# Side-chain changes in a minibinder against a MerR family regulator

The target is a MerR family transcriptional regulator from a Planctomycetota bacterium.

Target sequence: MAEKGVTVTSPKSLVPEKRFRIGEIVQHLGIGRQTLHNYTMLGLIEPVARTRGGHRLYNEDVFKRLARIDEMKTRGMKLLEIRDAFQAEDRSSERSVEC

Starting binder sequence: MKINKEDKEELISLYKRYLELRPKYNEDDEDISDEFYDAYADLIKLIAAIIAGYDSEDEYMEKMEKIINVENDEEFLEDFYEEVIGQ

In silico complex, binder last:
Amino acid sequence: MAEKGVTVTSPKSLVPEKRFRIGEIVQHLGIGRQTLHNYTMLGLIEPVARTRGGHRLYNEDVFKRLARIDEMKTRGMKLLEIRDAFQAEDRSSERSVEC
Amino acid sequence: MKINKEDKEELISLYKRYLELRPKYNEDDEDISDEFYDAYADLIKLIAAIIAGYDSEDEYMEKMEKIINVENDEEFLEDFYEEVIGQ
């Protein structure tokens, strides 16, 4: 077990644990393949890698983001507003979200 | 609609690639579907940038969202191409 239990704060601690192809996400959530590609094109979700054959791979955080997108859409938010919320969130490691 | 020469040349190239891949589309083949959606995305991004006039990220994103949500995107893309290139 020898590691000293130090908290890993380096960029390398962002290790993708499990990867999902679009077909697996479709099967699990029932979201259409075209919808997932559109969300990727709009930057609402992002692949973390590609297979040797060029298929997009997403980590498990994609499921949380997709659930958030669906919830925001159900509450009447437009995709642009959802994208803005995510961009502000991604910047919030530095500062507060702003309107 | 006026567009610069570089955008016109890129539009021609991207639309040709999209047309080449469209009849090959097969949702049961993940390689073909990914290649098609890459070409589709490149084309949509260019058209949205042209329509938005390169003015703001928000306008660009709004145009992309509108284009991907049209009822008949194949017809929209063909009409846009003919409007811009066929003039």

Nothing here is measured: all structures and effects on binding are computed predictions.

## D34→Q and E65→Q

True or false: D34→Q with E65→Q is predicted to strengthen binding.

Prediction: False; binding gets much weaker. In the starting binder, D34 hydrogen-bonds to target H37, while E65 lies against target L79 and hydrogen-bonds to its backbone. Glutamine can form such bonds but lacks the negative charge, which may matter on this arginine-rich target. The variant cannot be placed reliably, so the start remains the working design.

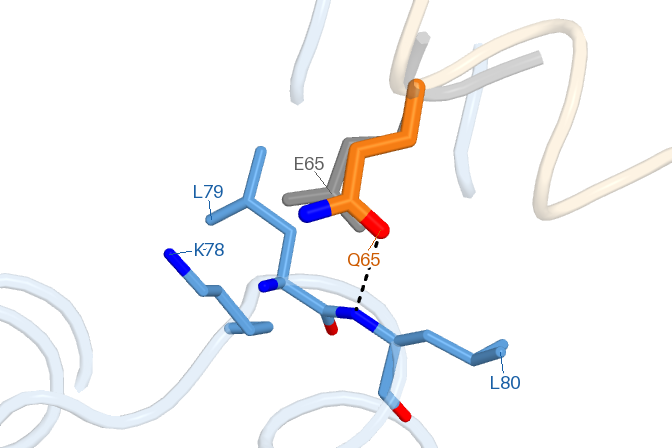
E65→Q near target K78, L79 and L80, with the old side chain gray, the new one orange and target residues blue. These views use one predicted model apiece and draw its polar contacts as dashes; the text follows the consensus of the predictions, so the two can differ.

## E27→F, S33→G and E65→A

Predict the consequence of E27→F, S33→G and E65→A for target engagement.

Prediction: Probably weaker engagement. Binder E27 and S33 only graze target R33, whereas E65 makes a hydrogen bond to the target L79 backbone that alanine's side chain cannot. Glycine may also loosen the binder's second helix. With no dependable model of the complex, both explanations are inferences.

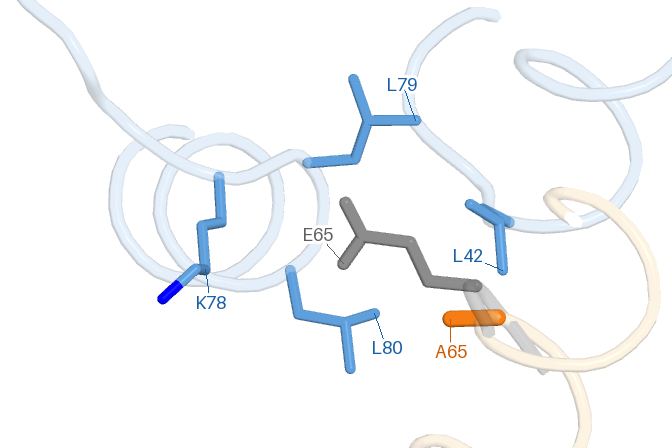
E65→A beside target L42, K78, L79 and L80.

## A41→E and I68→V

What is the expected affinity change for the A41→E, I68→V variant?

Prediction: An increase. Binder E41 keeps alanine's contact with target M41 and adds a salt bridge to target R56, a plausible source of the gain. The smaller V68 still touches target N38 but no longer reaches target M41 or L42.

Elsewhere, binder E27 and S33 engage target R33, and binder Y40 hydrogen-bonds to target Q34. Binder D34, D38 and E57 lose their links to target H37, R50 and R83, respectively. Both changes enter the working design.

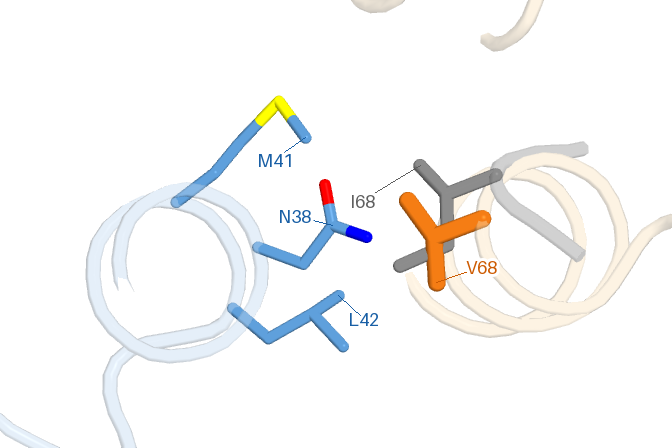
I68→V beside target N38, M41 and L42.

## D34→F and V68→I

After D34→F and V68→I, is the binder expected to bind worse than the working design?

Prediction: Yes, far worse. Binder F34 rests against target G54 and H55 but gives up aspartate's hydrogen bond to that histidine, and binder D38 loses its salt bridge to target R56. I68 regains contact with target L42, and binder E41 bonds to target H37, but these gains apparently cannot offset the disturbed polar patch.

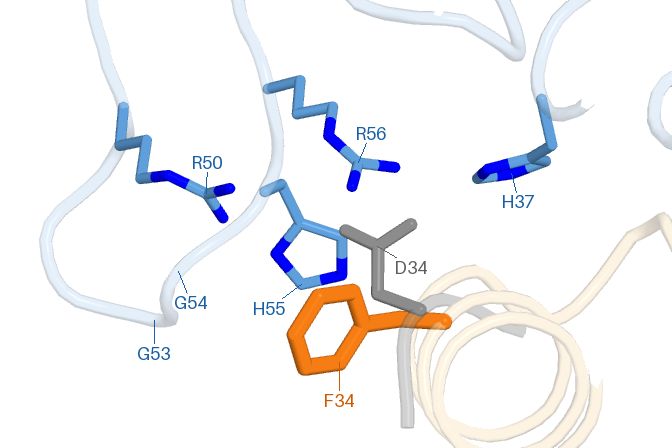
D34→F among target H37, G54, H55 and R56.

## D34→Y and D38→Q

Are D34→Y and D38→Q likely to make the binder stickier toward the target?

Prediction: No, likely much less sticky. In the working design, D34 hydrogen-bonds to target H55 and D38 pairs with target R56. No trustworthy arrangement emerges for the variant, but removing neighboring acids probably spoils the charge match with this basic surface.

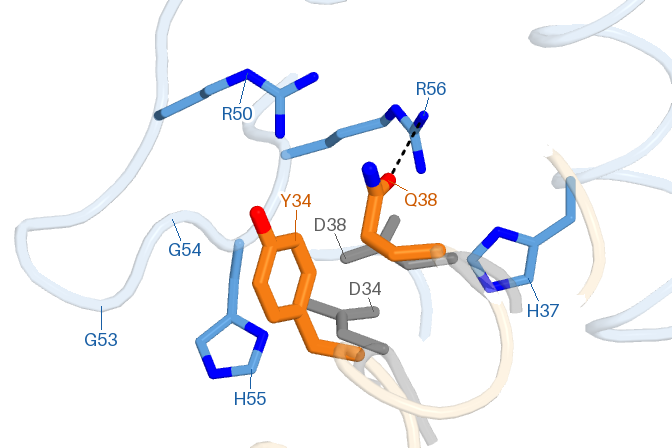
D34→Y and D38→Q near target R50, H55 and R56.

## E30→Y and D34→G

Do E30→Y and D34→G improve modelled binding?

Prediction: No, they make it far worse. Tyrosine cannot reproduce the salt bridge from binder E30 to target R21, and glycine has no side chain to bond with target H55 as D34 does. Glycine may also destabilize the helix, though the variant's own contacts are uncertain.

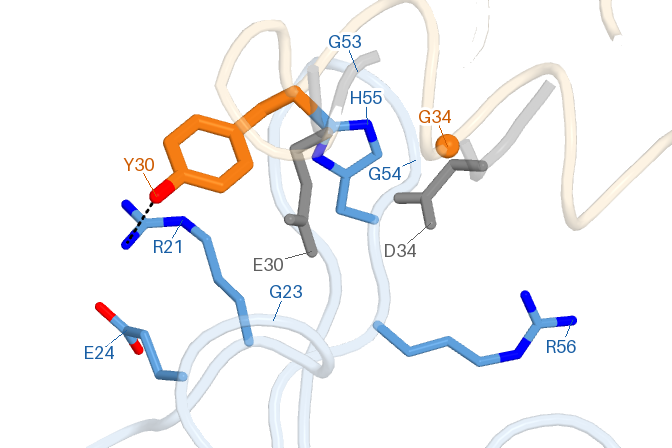
E30→Y and D34→G near target R21, G23 and H55.

## E27→V, E30→M and Y37→A

True or false: E27→V, E30→M and Y37→A together strengthen predicted binding.

Prediction: False; binding gets much weaker. Methionine removes the charge facing target R21, and alanine removes the ring that lies across target R33, Q34 and H37. Binder E27 bonds to target R33 through its backbone, which valine could in principle preserve. The other changes therefore seem likelier causes, although the complex is too uncertain to tell.

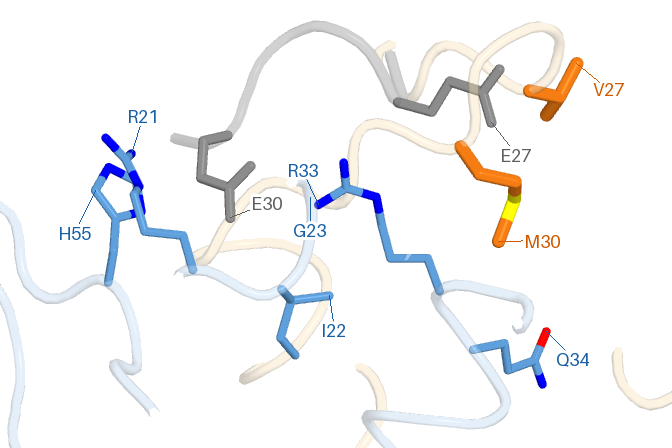
E30→M and E27→V near target R21, R33 and H55, with the variant laid onto the earlier design's pose.

## Y37→V, E62→K and D73→N

Predict how Y37→V, E62→K and D73→N affect target engagement.

Prediction: Probably much weaker engagement. Valine is likely too short to span target R33, Q34 and H37 as binder Y37 does. Binder E62 only brushes target L80 and D73 hydrogen-bonds to target Q34, but replacing them also makes the binder less negative. The variant has no reliable placement to help separate these effects.

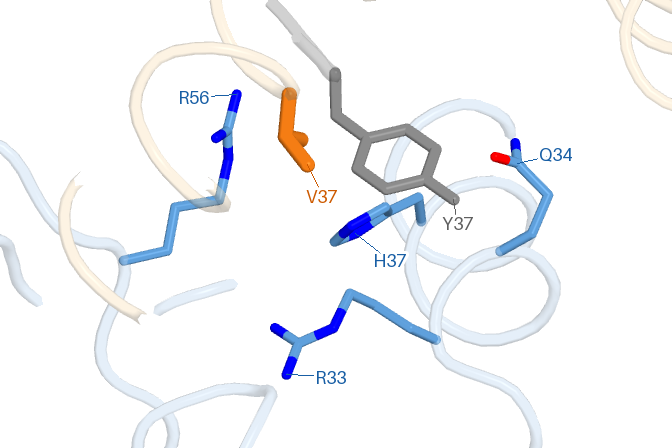
Y37→V beside target R33, Q34 and H37.

## D34→E and V68→R

What affinity change is expected from D34→E with V68→R?

Prediction: A large decrease. Glutamate keeps the charge of binder D34, but its extra length may misalign the hydrogen bond to target H55. Arginine puts a long, positive side chain where compact V68 meets target N38. Either could be responsible, and no convincing bound structure is available to decide.

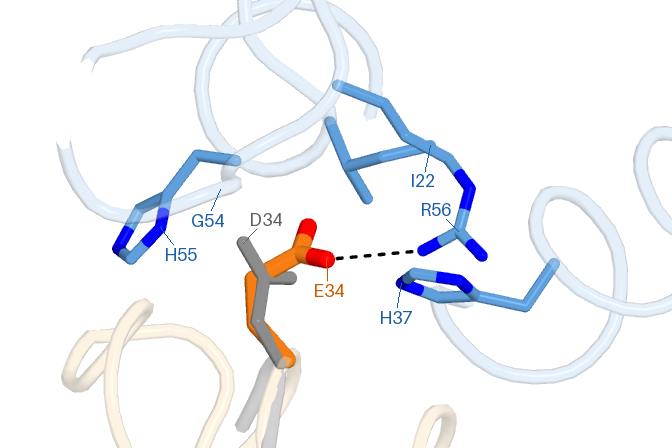
D34→E near target H37, G54, H55 and R56.

## E30→W and Y37→H

Is predicted binding worse after E30→W and Y37→H than in the working design?

Prediction: Yes, much worse. Binder W30 spreads over target R21, G23 and E24 but forfeits the salt bridge to that arginine. The binder's new histidine keeps tyrosine's neighbors and hydrogen-bonds to target Q34, while binder Y40 and D73 lose their bonds to it. New links from binder D31 to target R21 and binder S33 to target R33 seem insufficient compensation.

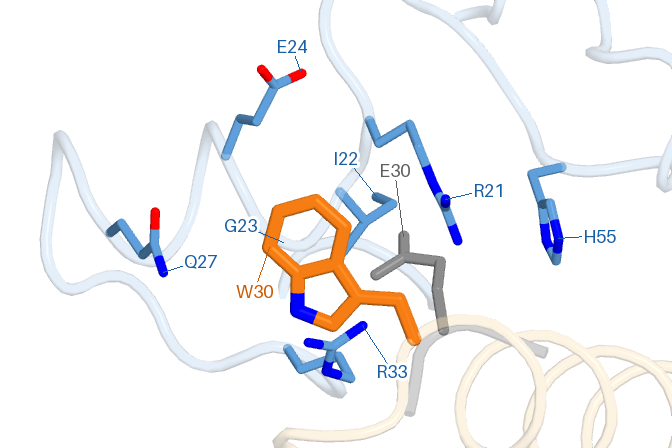
E30→W beside target R21, G23 and E24.

## D38→E, E41→S and D73→A

Are D38→E, E41→S and D73→A likely to give a stickier binder?

Prediction: No, likely less sticky. Binder position 38 switches its salt bridge from target R56 to R50. S41 still touches target M41 but cannot pair with target R56, so both acids have left that arginine. A73 also drops the hydrogen bond to target Q34. These losses may outweigh a new bond from binder E30 to the target G23 backbone.

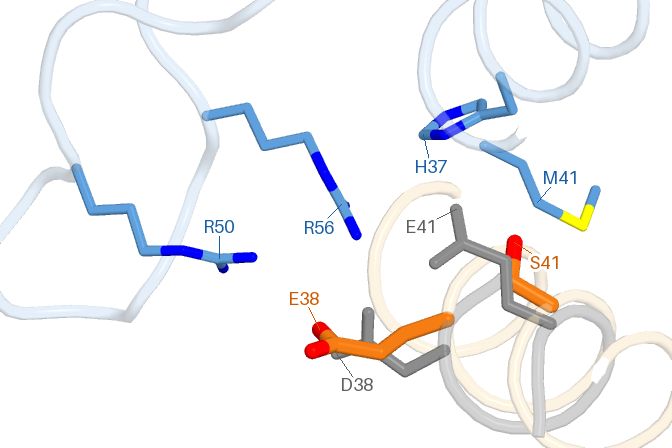
E41→S and D38→E near target H37, M41, R50 and R56.

## D38→E, Y40→L and D55→E

Do D38→E, Y40→L and D55→E improve computed binding?

Prediction: Yes. With binder E41 present, the longer E38 bridges to both target R50 and R56. Binder D31 and D34 gain salt bridges to target R21, and E30 bonds to the target G23 backbone. L40 surrenders tyrosine's hydrogen bond to target Q34, and binder loop position 55 makes no lasting contact before or after. The richer charge network is the likeliest explanation, and all three changes join the working design.

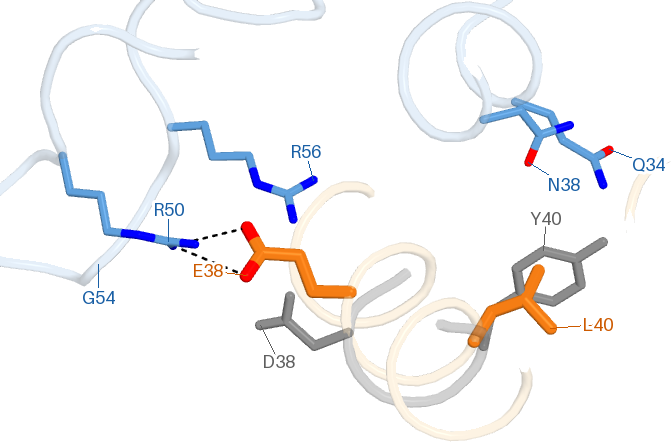
D38→E and Y40→L near target Q34, R50 and R56.

## E30→K and D73→A

True or false: E30→K with D73→A is expected to strengthen binding.

Prediction: False; binding gets far weaker. Binder E30 pairs with target R21 and hydrogen-bonds to the backbone of target I22 and G23. Lysine cannot accept those bonds and probably repels the arginine, while alanine removes the group that bonds to target Q34. How this variant would sit is unresolved.

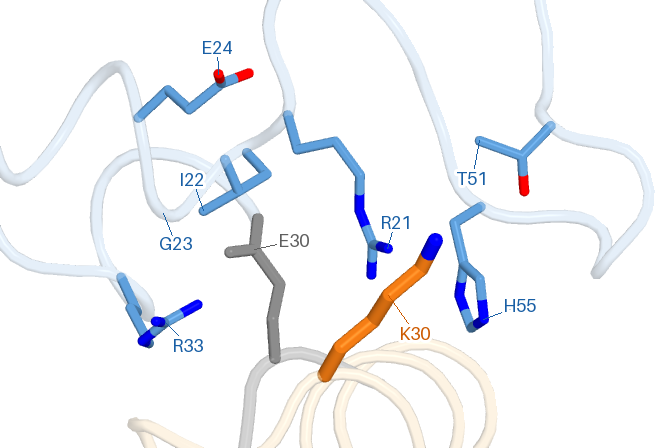
E30→K near target R21, I22 and G23, with the variant superimposed on the earlier design's pose.

## E27→D, E30→N and D31→N

Predict what E27→D, E30→N and D31→N do to target engagement.

Prediction: Probably much weaker engagement. The shorter binder residues D27 and N30 lose steady contact with the target. N31 stays against target H55 but has only a hydrogen bond to target R21 in place of a salt bridge. Binder E38 also releases target R56. Both reach and charge appear to matter here.

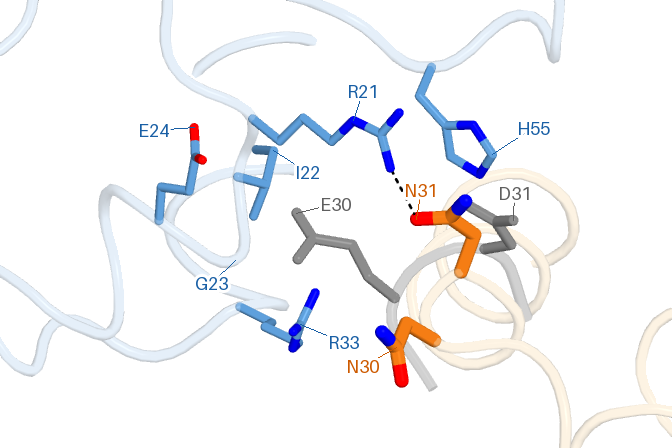
E30→N and D31→N near target R21, G23 and H55.

## E38→D and L40→M

What is the expected affinity change for the E38→D, L40→M variant?

Prediction: A decrease. Binder D38 keeps the salt bridge to target R56 but no longer reaches target R50. Binder E41 and K45 also lose links to target H37 and M41, respectively. M40, like leucine, only skims target Q34, so the shortened acid is the more plausible cause.

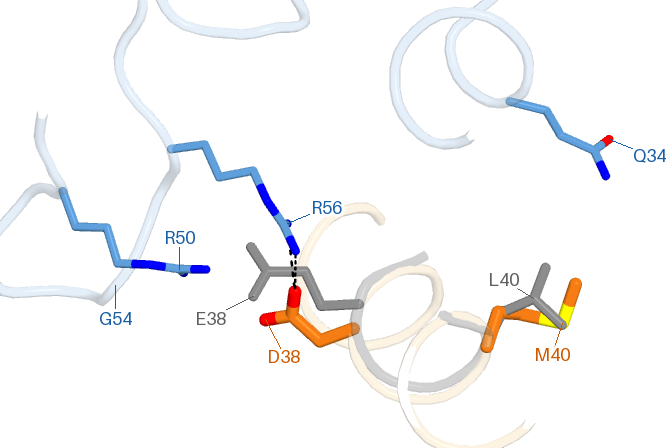
E38→D and L40→M near target Q34, R50 and R56.

## S33→A and E62→R

After S33→A and E62→R, is the binder predicted to bind worse than the working design?

Prediction: No, it binds better. The contacts do not explain why: binder position 33 still rests against target R33, and position 62 still has only glancing contact with target L80. Alanine may help by stabilizing the helix, but that is conjecture. Both changes pass into the working design.

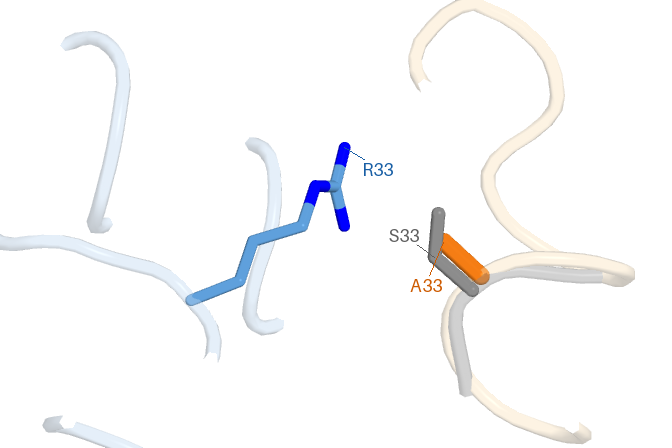
S33→A beside target R33.

## E27→Y and E41→Q

Are E27→Y and E41→Q likely to make the binder stickier?

Prediction: No, likely far less sticky. Binder Q41 still contacts target H37 and M41, but the salt bridge to target R56 becomes a hydrogen bond. Y27, like the glutamate it replaces, stays at the fringe near target R33. This points to the lost charge at position 41, without isolating it.

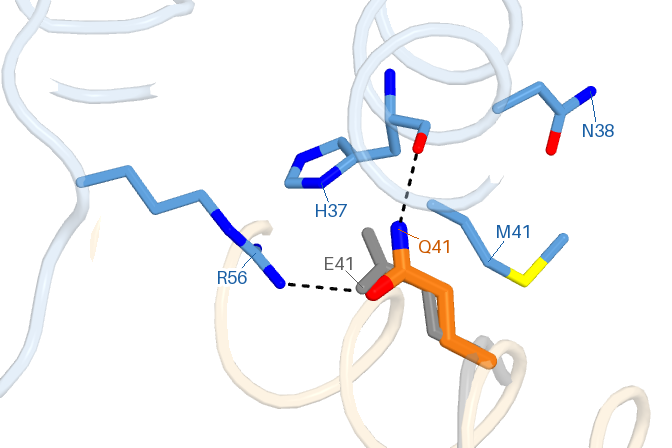
E41→Q among target H37, M41 and R56.

## N69→E and D73→Q

Do N69→E and D73→Q improve predicted binding?

Prediction: No, they are roughly neutral. Binder N69 has no steady partner, whereas E69 forms a salt bridge with target K78. Q73 preserves aspartate's hydrogen bond to target Q34. The new bridge may add little, or the changes may cancel. Neither is kept.

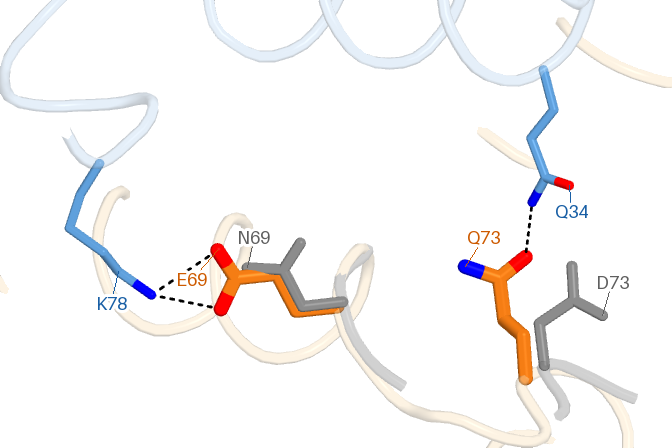
D73→Q and N69→E near target Q34 and K78.

## The resulting design

The best design carries S33→A, D38→E, Y40→L, A41→E, D55→E, E62→R and I68→V. Its interface is confidently modelled, and it is predicted to bind far better than the start.

Final binder sequence: MKINKEDKEELISLYKRYLELRPKYNEDDEDIADEFYEALEDLIKLIAAIIAGYESEDEYMRKMEKIVNVENDEEFLEDFYEEVIGQ

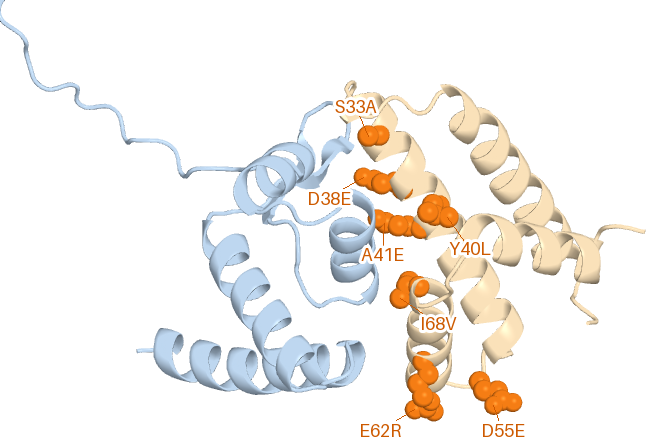
The final complex, with the target pale blue, the binder pale orange and side chains that differ from the start as orange spheres.

## What this target wants from a binder

The predictions favor an acidic face on the binder's second helix. E30, D31 and D34 gather around target R21, with the aspartates also bonding to target H55. Glutamate at 38 reaches target R50 and R56, and glutamate at 41 meets target R56 and H37. Among these acids, binder Y37 supplies a broad ring against target R33, Q34 and H37.

Nonpolar contact comes from binder I44, M61, M64 and the stem of K45 around target M41, L42 and L80. Compact V68 meets target N38, and E65 accepts hydrogen bonds from the target L79 and L80 backbone. Binder position 73 bonds to target Q34 as either aspartate or glutamine.

Because changes come in groups, lessons about single positions remain inferences. The predictions disfavor neutralizing or reversing the central acids, trading them for aromatic bulk, shrinking Y37 or replacing E65. They favor keeping each acid at a length that reaches its partner.